Tuning a nanobody against a ChrR-like cupin domain

The target was a ChrR-like cupin domain-containing protein from Micromonosporaceae, and the sequence used may be just one domain of it.

Target: MDRLTMLDSAEIDRLPWWPVPGCPGVAAKDLWSAGDQHDALISYRPGCCTPGRPHLTAHQHIWVVAGSAMIAGRTAAAGSYLHVPPRTAHPITAGPQGCLLLQIHRPLPHGGEHPPTLG

The binder was a nanobody (VHH) of 119 residues, numbered sequentially here rather than by an antibody scheme.

Starting design: QVQLVESGGGLVQAGGSLRLSCTASGRTFRIKAMAWFRQAPGKEREFLATVEVSTGKTYYMDSVKGRFTISRDKGKNTVYLQMDSLKPEDTAVYYCTAKFKDGAARFYWGQGTQVTVSS

Computed backbone of the complex, before any changes:
């Protein structure tokens, strides 16, 4: 049964941070998923980074919730939105205060490689 | 709904070994990964190790890599944490949790099992 989903701030606070493999100082809280689609909060300690390898078929949408980050050569402060189309490198380095991102990952229905995930 | 029951904790001398187990019951088909966390007095709960159900891939925090081994008995929906070369700093309550495949994020925790490592 498809139903409206809400997680309030207290519920989100209680979710565990799972480290992102290979990315020291970067951890994720899953918020929602369906198949290969997922929504997550990604926390970066100051200066920590992810390589942003291109996804063959996936679109990502990134919202900077707090702090700041250098994303693909551009500085993004809190409130910034980015769309990452397929086959596009998007390395991320957190600013001096760290950052918190909302990442929305939407692969196309078929095709390419599954993006790396924790676990 | 999933229920998790940990067991295997106890008192052990430094350098010793313990094996923890965690058995999942209920709607276990939704489990994507199982993990061990621990919480020492006065500290936040910390991630230790995870195993992905479908692939068997594991990931460990550096502090326990080489000393702890996570494994899974797929037939019994049980995950184990083999802990070798225990140190007094490993004293904590150890918790099992599960990460789910689809829907809004949820996590279930067991009651925890106490591990005490004496010097």
């Amino acid at each position: 049964m498809d139903r409206l989903t809400m997680l309030d701030s207290a519920e989100i606070d209680r979710l565990p941070w799972w480290p992102v493999p290979g990315c020291p100082g970067v951890a994720a809280k899953d918020l929602w998923s369906a198949g290969d689609q997922h929504d997550a909060l990604i926390s970066y300690r100051p200066g920590c980074c992810t390589p942003g390898r291109p996804h063959l078929t996936a679109h990502q949408h990134i919202w900077v919730v707090a702090g700041s980050a250098m994303i693909a050569g551009r500085t993004a402060a809190a409130g910034s939105y980015l769309h990452v189309p397929p086959r596009t490198a998007h390395p991320i380095t957190a600013g001096p205060q760290g950052c918190l991102l909302l990442q929305i990952h939407r692969p196309l229905p078929h095709g390419g490689e599954h993006p790396p995930t924790l676990g | 709904q999933v229920q998790l029951v940990e067991s295997g904790g106890g008192l052990v001398q430094a350098g010793g070994s313990l094996r923890l187990s965690c058995t999942a019951s209920g709607r276990t088909f939704r489990i994507k990964a199982m993990a061990w966390f621990r919480q020492a007095p006065g500290k936040e709960r910390e991630f230790l190790a995870t195993v992905e159900v479908s692939t068997g891939k594991t990931y460990y925090m550096d502090s326990v890599k080489g000393r702890f081994t996570i494994s899974r008995d797929k037939g019994k929906n049980t995950v184990y944490l083999q802990m070798d070369s225990l140190k007094p700093e490993d004293t904590a309550v150890y918790y099992c949790t599960a990460k789910f495949k689809d829907g809004a994020a949820r996590f279930y925790w067991g009651q925890g099992t106490q591990v005490t490592v004496s010097s």

The site lay near the target's N-terminus and included a proline-rich loop around Trp18 and a strand running from Asp30 to Ala34. In the starting design, the nanobody's CDR1, CDR2 and framework gathered around that loop, while CDR3 followed the strand and also reached target Arg14, Leu15 and Pro16.

All structures were predicted, and all effects on binding were computed from them rather than measured. Each variant was built on the best design so far and compared with it.

1. The Asp102Asn variant's predicted grip on the target was about the same as before. In CDR3, Asp102 had rested against target Ala34 and hydrogen-bonded to the backbone of Gly35. Asparagine kept that bond and traded the Ala34 contact for a backbone hydrogen bond to target Ser33. A negative charge seemed unnecessary here, and the starting design stayed.

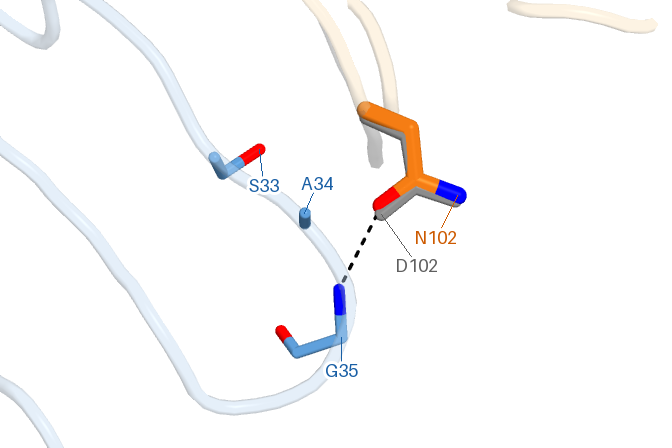
Asp102Asn near target Ser33, Ala34 and Gly35, with the old side chain in gray, the new one in orange and target residues in blue. Dashes in these pictures mark polar contacts in a single prediction; the description keeps to bonds found in a majority of the models.

2. When Gly103Lys was modeled, the complex was essentially unaffected. Lysine preserved this CDR3 position's backbone-to-backbone hydrogen bond with target Ser33 and added a salt bridge to target Asp2. Framework Phe37 and Trp109 also gained contacts, with target Trp17 and the Arg14 backbone respectively. An exposed salt bridge competes with water, which may be why it earned so little. The change was dropped.

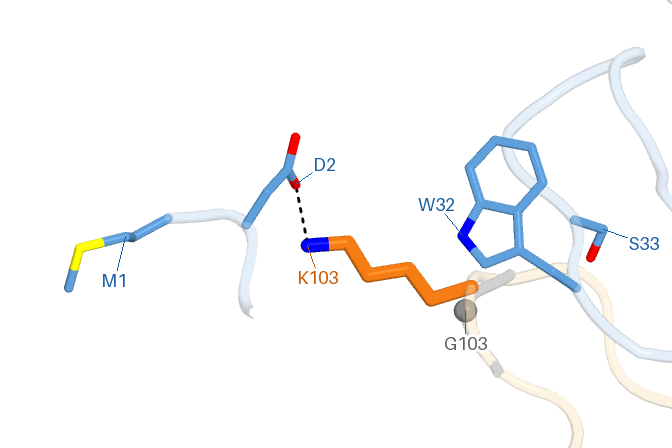
Gly103Lys beside target Met1, Asp2, Trp32 and Ser33.

3. Grafting Ala35Asp + Glu52Asp + Ala104Ser onto the starting design greatly loosened its predicted grip. The variant could not be placed reliably on the target. Ala35, in CDR1, had sat against target Trp18, whereas Glu52 in CDR2 had no consistent contact and Ala104 in CDR3 only grazed the target. Pressing a charged aspartate against a tryptophan ring is a plausible culprit, though the three changes could not be separated.

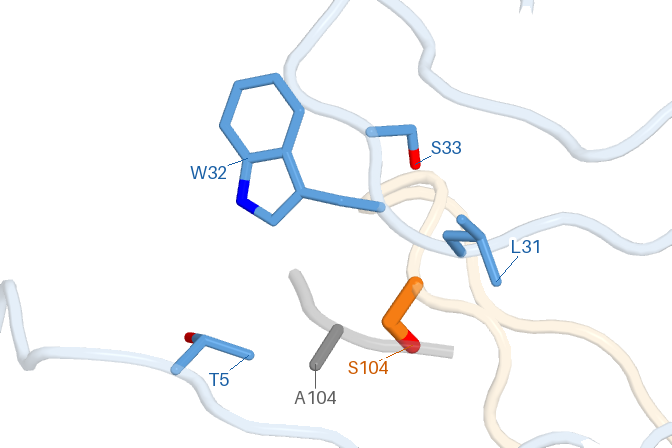
Ala104Ser, laid onto the earlier design's pose, with target Thr5, Leu31, Trp32 and Ser33.

4. Against the target, Thr55Tyr + Asp102Pro + Phe107Leu was predicted to perform on par with the starting design. Position 55, in CDR2, stayed out of the interface. Proline at 102 gave up the hydrogen bond to target Gly35, and leucine at 107, in CDR3, kept phenylalanine's contacts with target Arg14 and Leu15 but lost Pro16. These contacts appeared dispensable, at least in this combination. None of the changes was kept.

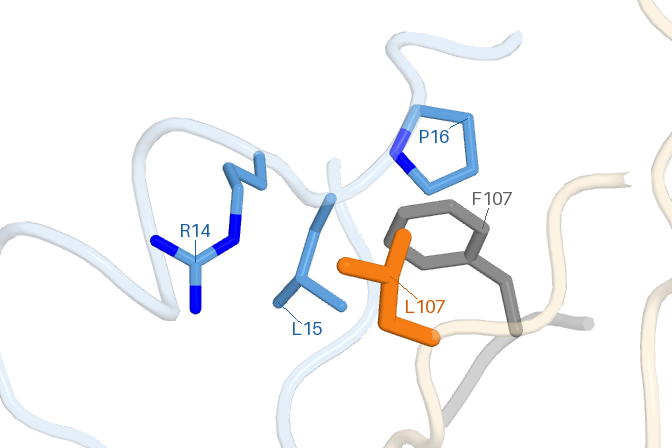
Phe107Leu with target Arg14, Leu15 and Pro16.

5. The Ala35Thr + Glu52Lys + Ala105Val variant's predicted grip was far looser than before. No dependable binding arrangement emerged. Ala105, in CDR3, had nestled against target Leu15 and Leu31 while pairing its backbone with that of Leu31. Both it and Ala35 were replaced by bulkier, branched residues, so crowding at either spot was possible. A contribution from the charge reversal at 52 could not be excluded.

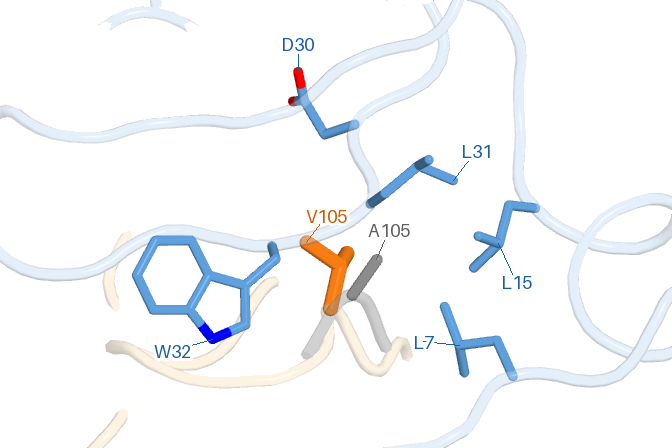
Ala105Val among target Leu7, Leu15, Asp30, Leu31 and Trp32.

6. Modeling Lys101Arg left the complex about as stable as it had been. Both side chains are long and positively charged, and both merely brushed target Ser33 from this CDR3 position. Arginine found no new partner, and the starting design remained the best so far.

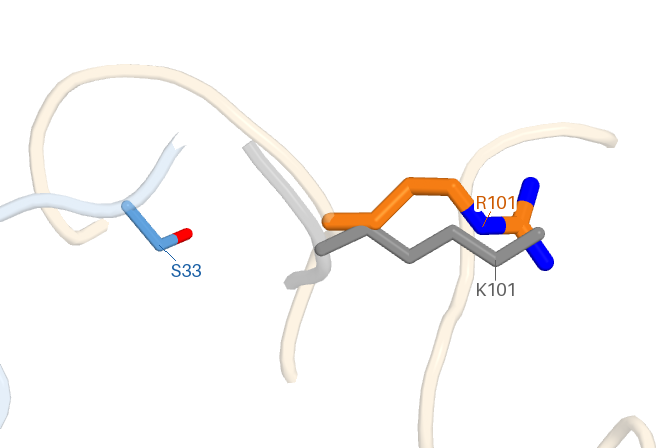
Lys101Arg next to target Ser33.

7. Adding Lys57His + Gly103Thr + Ala104Phe left the predicted grip roughly unchanged. The nanobody did shift on the target, however. Position 57, in CDR2, remained out of contact, while Phe104 settled against target Leu15 and Trp109 gained a hydrogen bond to the target's Arg14 backbone. In exchange, binder residues 102, 103 and 105 lost their hydrogen bonds to target Gly35, Ser33 and Leu31, and Ala105 lost touch with Leu15. Gains and losses apparently canceled, and the variant was set aside.

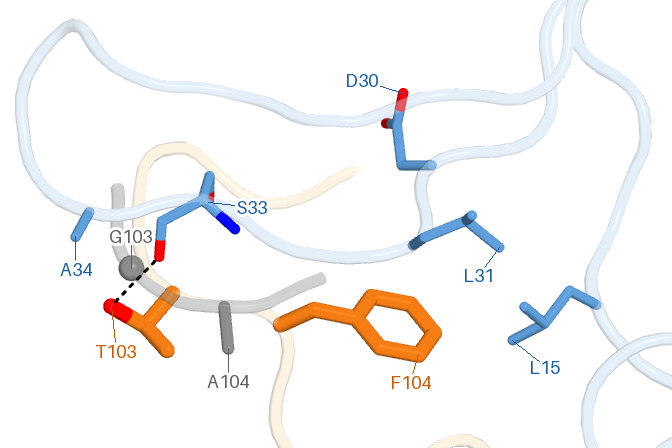
Gly103Thr + Ala104Phe with target Leu15, Asp30, Leu31, Ser33 and Ala34, the old binder laid onto the new pose.

8. The Ala104Ile variant was predicted to perform better than the starting design. Alanine had only skimmed target Thr5, Leu31 and Trp32, but isoleucine reached far enough to pack against Thr5 and Leu7. It probably filled a nonpolar space that a methyl group left open, and it did so without the shift seen in the Phe104 combination. This became the best design so far.

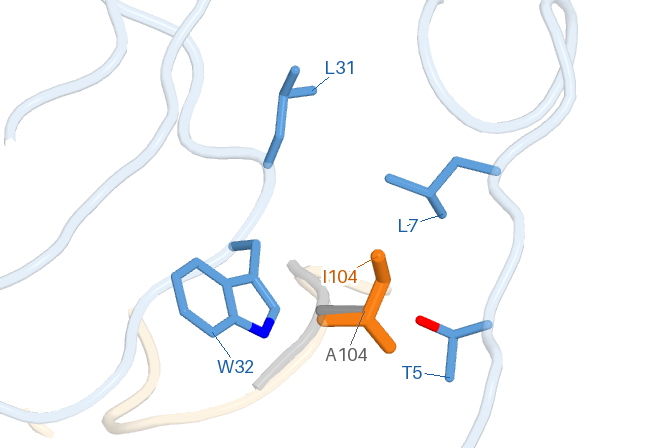
Ala104Ile among target Thr5, Leu7, Leu31 and Trp32.

9. The predicted grip of Ala33Thr + Lys99Trp + Ile104Val was much looser than that of the Ile104 design. Its position on the target was too uncertain to read contacts from. Lys99, in CDR3, had lain against target Trp18 and formed a salt bridge with target Asp30, which tryptophan cannot do. That loss was a likely suspect, but the variant also enlarged CDR1's Ala33 beside Trp18 and shortened the side chain at 104.

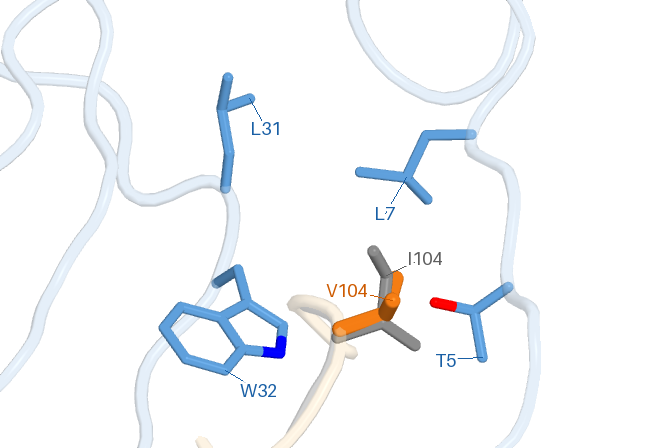
Ile104Val with target Thr5, Leu7, Leu31 and Trp32.

10. When Gly56Asp was modeled, the complex was neither noticeably stabilized nor destabilized. This CDR2 position made no lasting contact with the target as either residue, so the new charge had no evident partner. Glycine stayed.

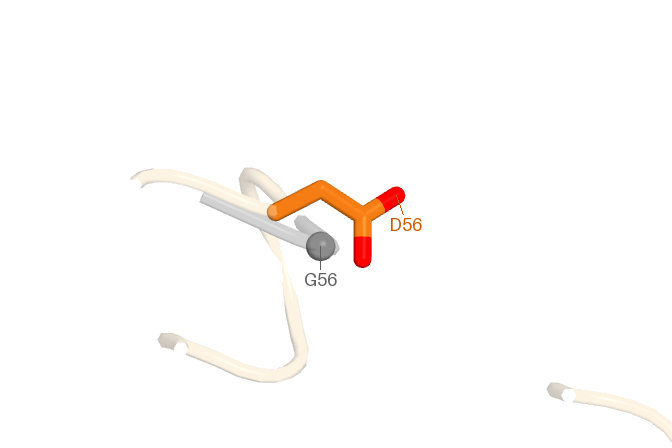
Gly56Asp, with no target residue close enough to be drawn.

11. Grafting Arg30Ile onto the best design so far made little difference to its predicted grip. The change swapped a charged CDR1 side chain for a hydrophobic one, but neither engaged the target consistently. The Ile104 design was carried forward without it.

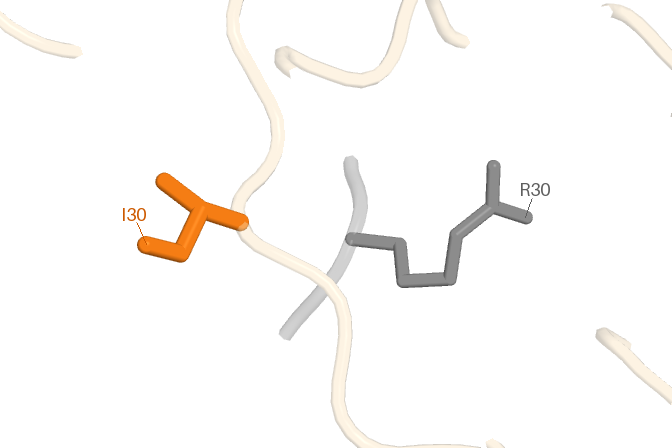
Arg30Ile, with no target residue within drawing range.

12. Against the target, Tyr59Arg + Gly103Pro + Arg106Gly was predicted to perform worse than the best design so far. In CDR2, Tyr59 had covered target Pro19 and Pro21. Arginine kept the Pro21 contact but met Pro19 through a hydrogen bond to its backbone instead. Pro103 leaned on target Trp32 and Ser33 but lacked glycine's backbone bond, and CDR3 position 106 stayed peripheral. Binder Thr50 and Met61 also lost target Trp18 and Pro19 respectively, and Asp102 lost a backbone bond to Ser33. Both the loop and the strand seemed less well held, with no single change clearly responsible.

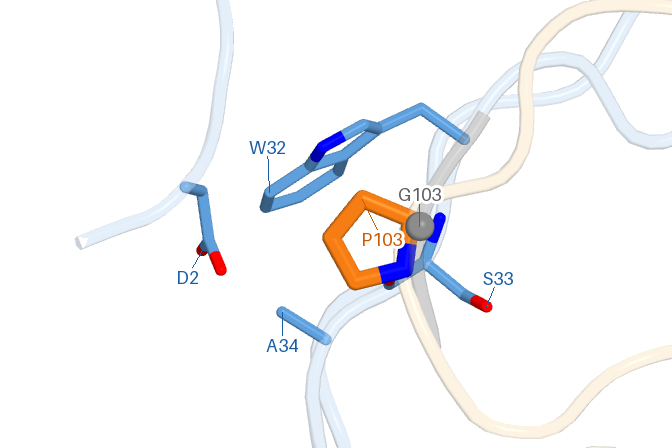
Gly103Pro with target Asp2, Trp32, Ser33 and Ala34.

13. The Lys99Glu variant's predicted grip was far looser than before. The prediction no longer settled on a credible complex. This change stood alone, so the drop could be traced to position 99. Lysine had offered a hydrocarbon stem to target Trp18 and a positive tip to target Asp30. Glutamate would put a negative charge beside that aspartate, presumably turning attraction into repulsion.

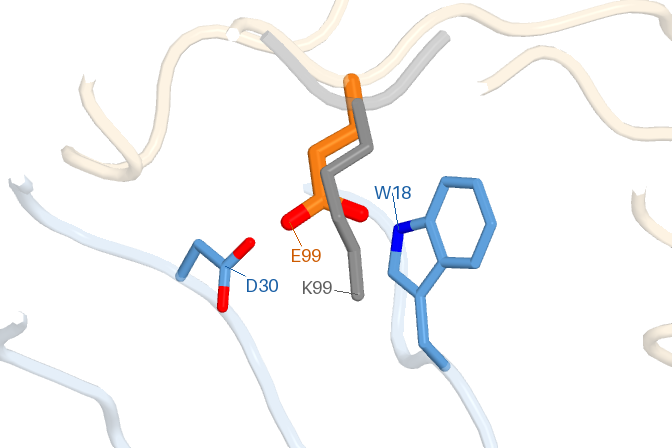
Lys99Glu, laid onto the earlier design's pose, beside target Trp18 and Asp30.

14. When Met34Val + Phe100Gln + Phe107His was modeled, the complex was stabilized. In the Ile104 design, Phe107 had made only glancing contact with target Arg14, Leu15 and Pro16. Histidine sat firmly against Leu15, Pro16 and Trp18. Val34, in CDR1, came lightly into contact with Trp18, and CDR3 position 100 lost its faint contact with target Ser33. The smaller, more polar ring at 107 may have fitted the loop better, but it was never tested alone. All three changes were carried forward.

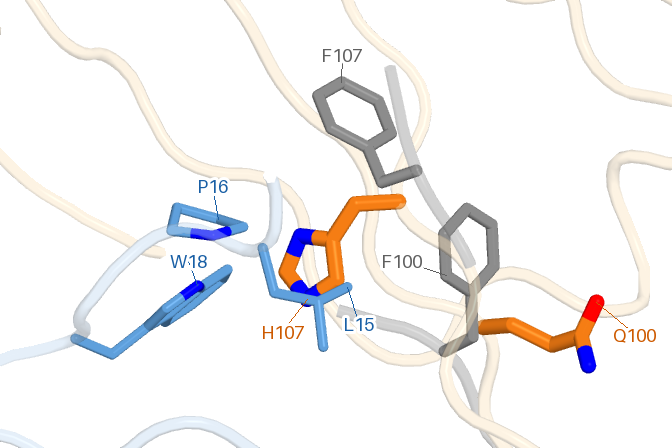
Phe100Gln + Phe107His with target Leu15, Pro16 and Trp18.

15. Introducing Tyr59Asn into the new best design loosened its predicted grip. Asparagine still touched target Pro21, as tyrosine had, but framework Phe47 lost its contact with target Trp18. Aromatic rings stack well against proline, and tyrosine's may also have helped seat the loop against neighboring binder residues. That reading fit the earlier Arg59 combination too. Tyrosine stayed.

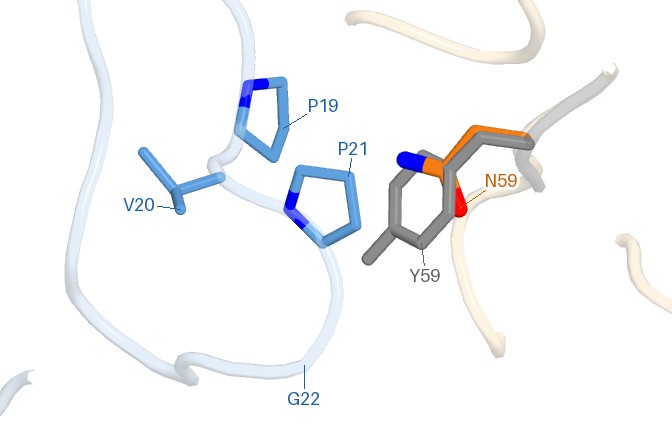
Tyr59Asn along target Pro19, Val20, Pro21 and Gly22.

16. Arg30Ile, now in the design carrying Val34, Gln100 and His107, was predicted to perform better than the best design so far. Binder position 30 again made no consistent contact with the target, and His107 actually lost its contact with target Leu15. The contacts did not explain the gain. The change was kept, although its earlier neutral result argued against treating it as a general rule.

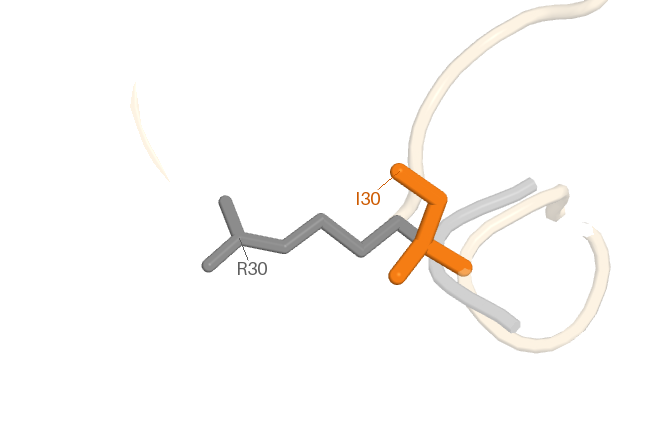
Arg30Ile in the later design, with no target residue near enough to be drawn.

17. The Lys99Ser variant's predicted grip was looser than before. The short serine lost lysine's contacts with both target Trp18 and target Asp30. Binder Lys32 formed a salt bridge with Asp30 instead, while Phe37 moved against Trp18 and Ala105 against Asp30. These substitutes, together with serine's lack of charge, may explain why the drop was milder than with glutamate. Lysine was retained.

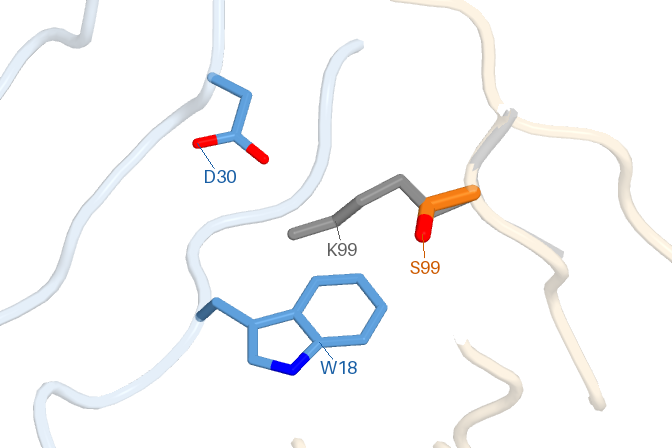
Lys99Ser beside target Trp18 and Asp30.

The best design overall came from variant 16 and carried Arg30Ile + Met34Val + Phe100Gln + Ala104Ile + Phe107His. It was predicted to bind far better than the starting design, with a confidently modeled interface.

Final design: QVQLVESGGGLVQAGGSLRLSCTASGRTFIIKAVAWFRQAPGKEREFLATVEVSTGKTYYMDSVKGRFTISRDKGKNTVYLQMDSLKPEDTAVYYCTAKQKDGIARHYWGQGTQVTVSS

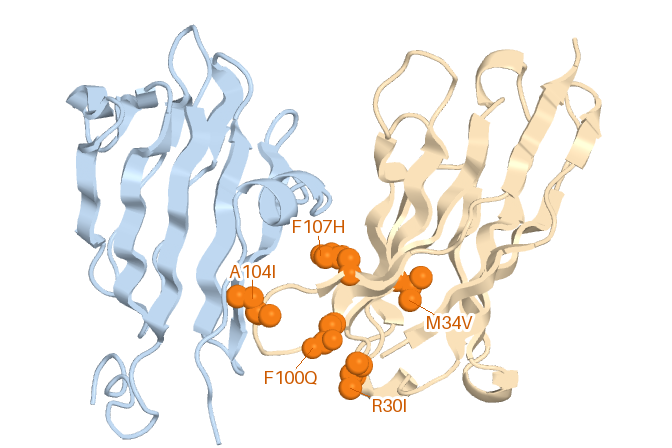
The whole final complex, with the target in pale blue, the binder in pale orange and side chains that differ from the start as orange spheres.

So what did this target want? The predictions favored a close-fitting cradle for its Trp18, formed by binder Ala33, Ala35, Phe47, Thr50, Lys99 and His107. Lys99 had the strongest support, apparently because one long, positive side chain could serve both target Trp18 and Asp30. They also favored broad aromatic or nonpolar side chains over the target's prolines: Phe37, His107 and Trp109 on Pro16, Phe47 and Met61 on Pro19, and Tyr59 across Pro19 and Pro21.

Along the target's strand, the favored design held backbone hydrogen bonds from binder Gly103 and Ala105 to Ser33 and Leu31. Between those two binder residues, the predictions preferred a medium-sized hydrophobic side chain, Ile104, reaching target Thr5 and Leu7. Binder positions 55 to 57, 101 and 102 tolerated the changes tried.

The predictions argued against an acidic or short residue at binder position 99, and against giving up the ring at 59. Enlarging the alanines at 33, 35 and 105 also looked risky, though that warning rested only on variants with several changes at once.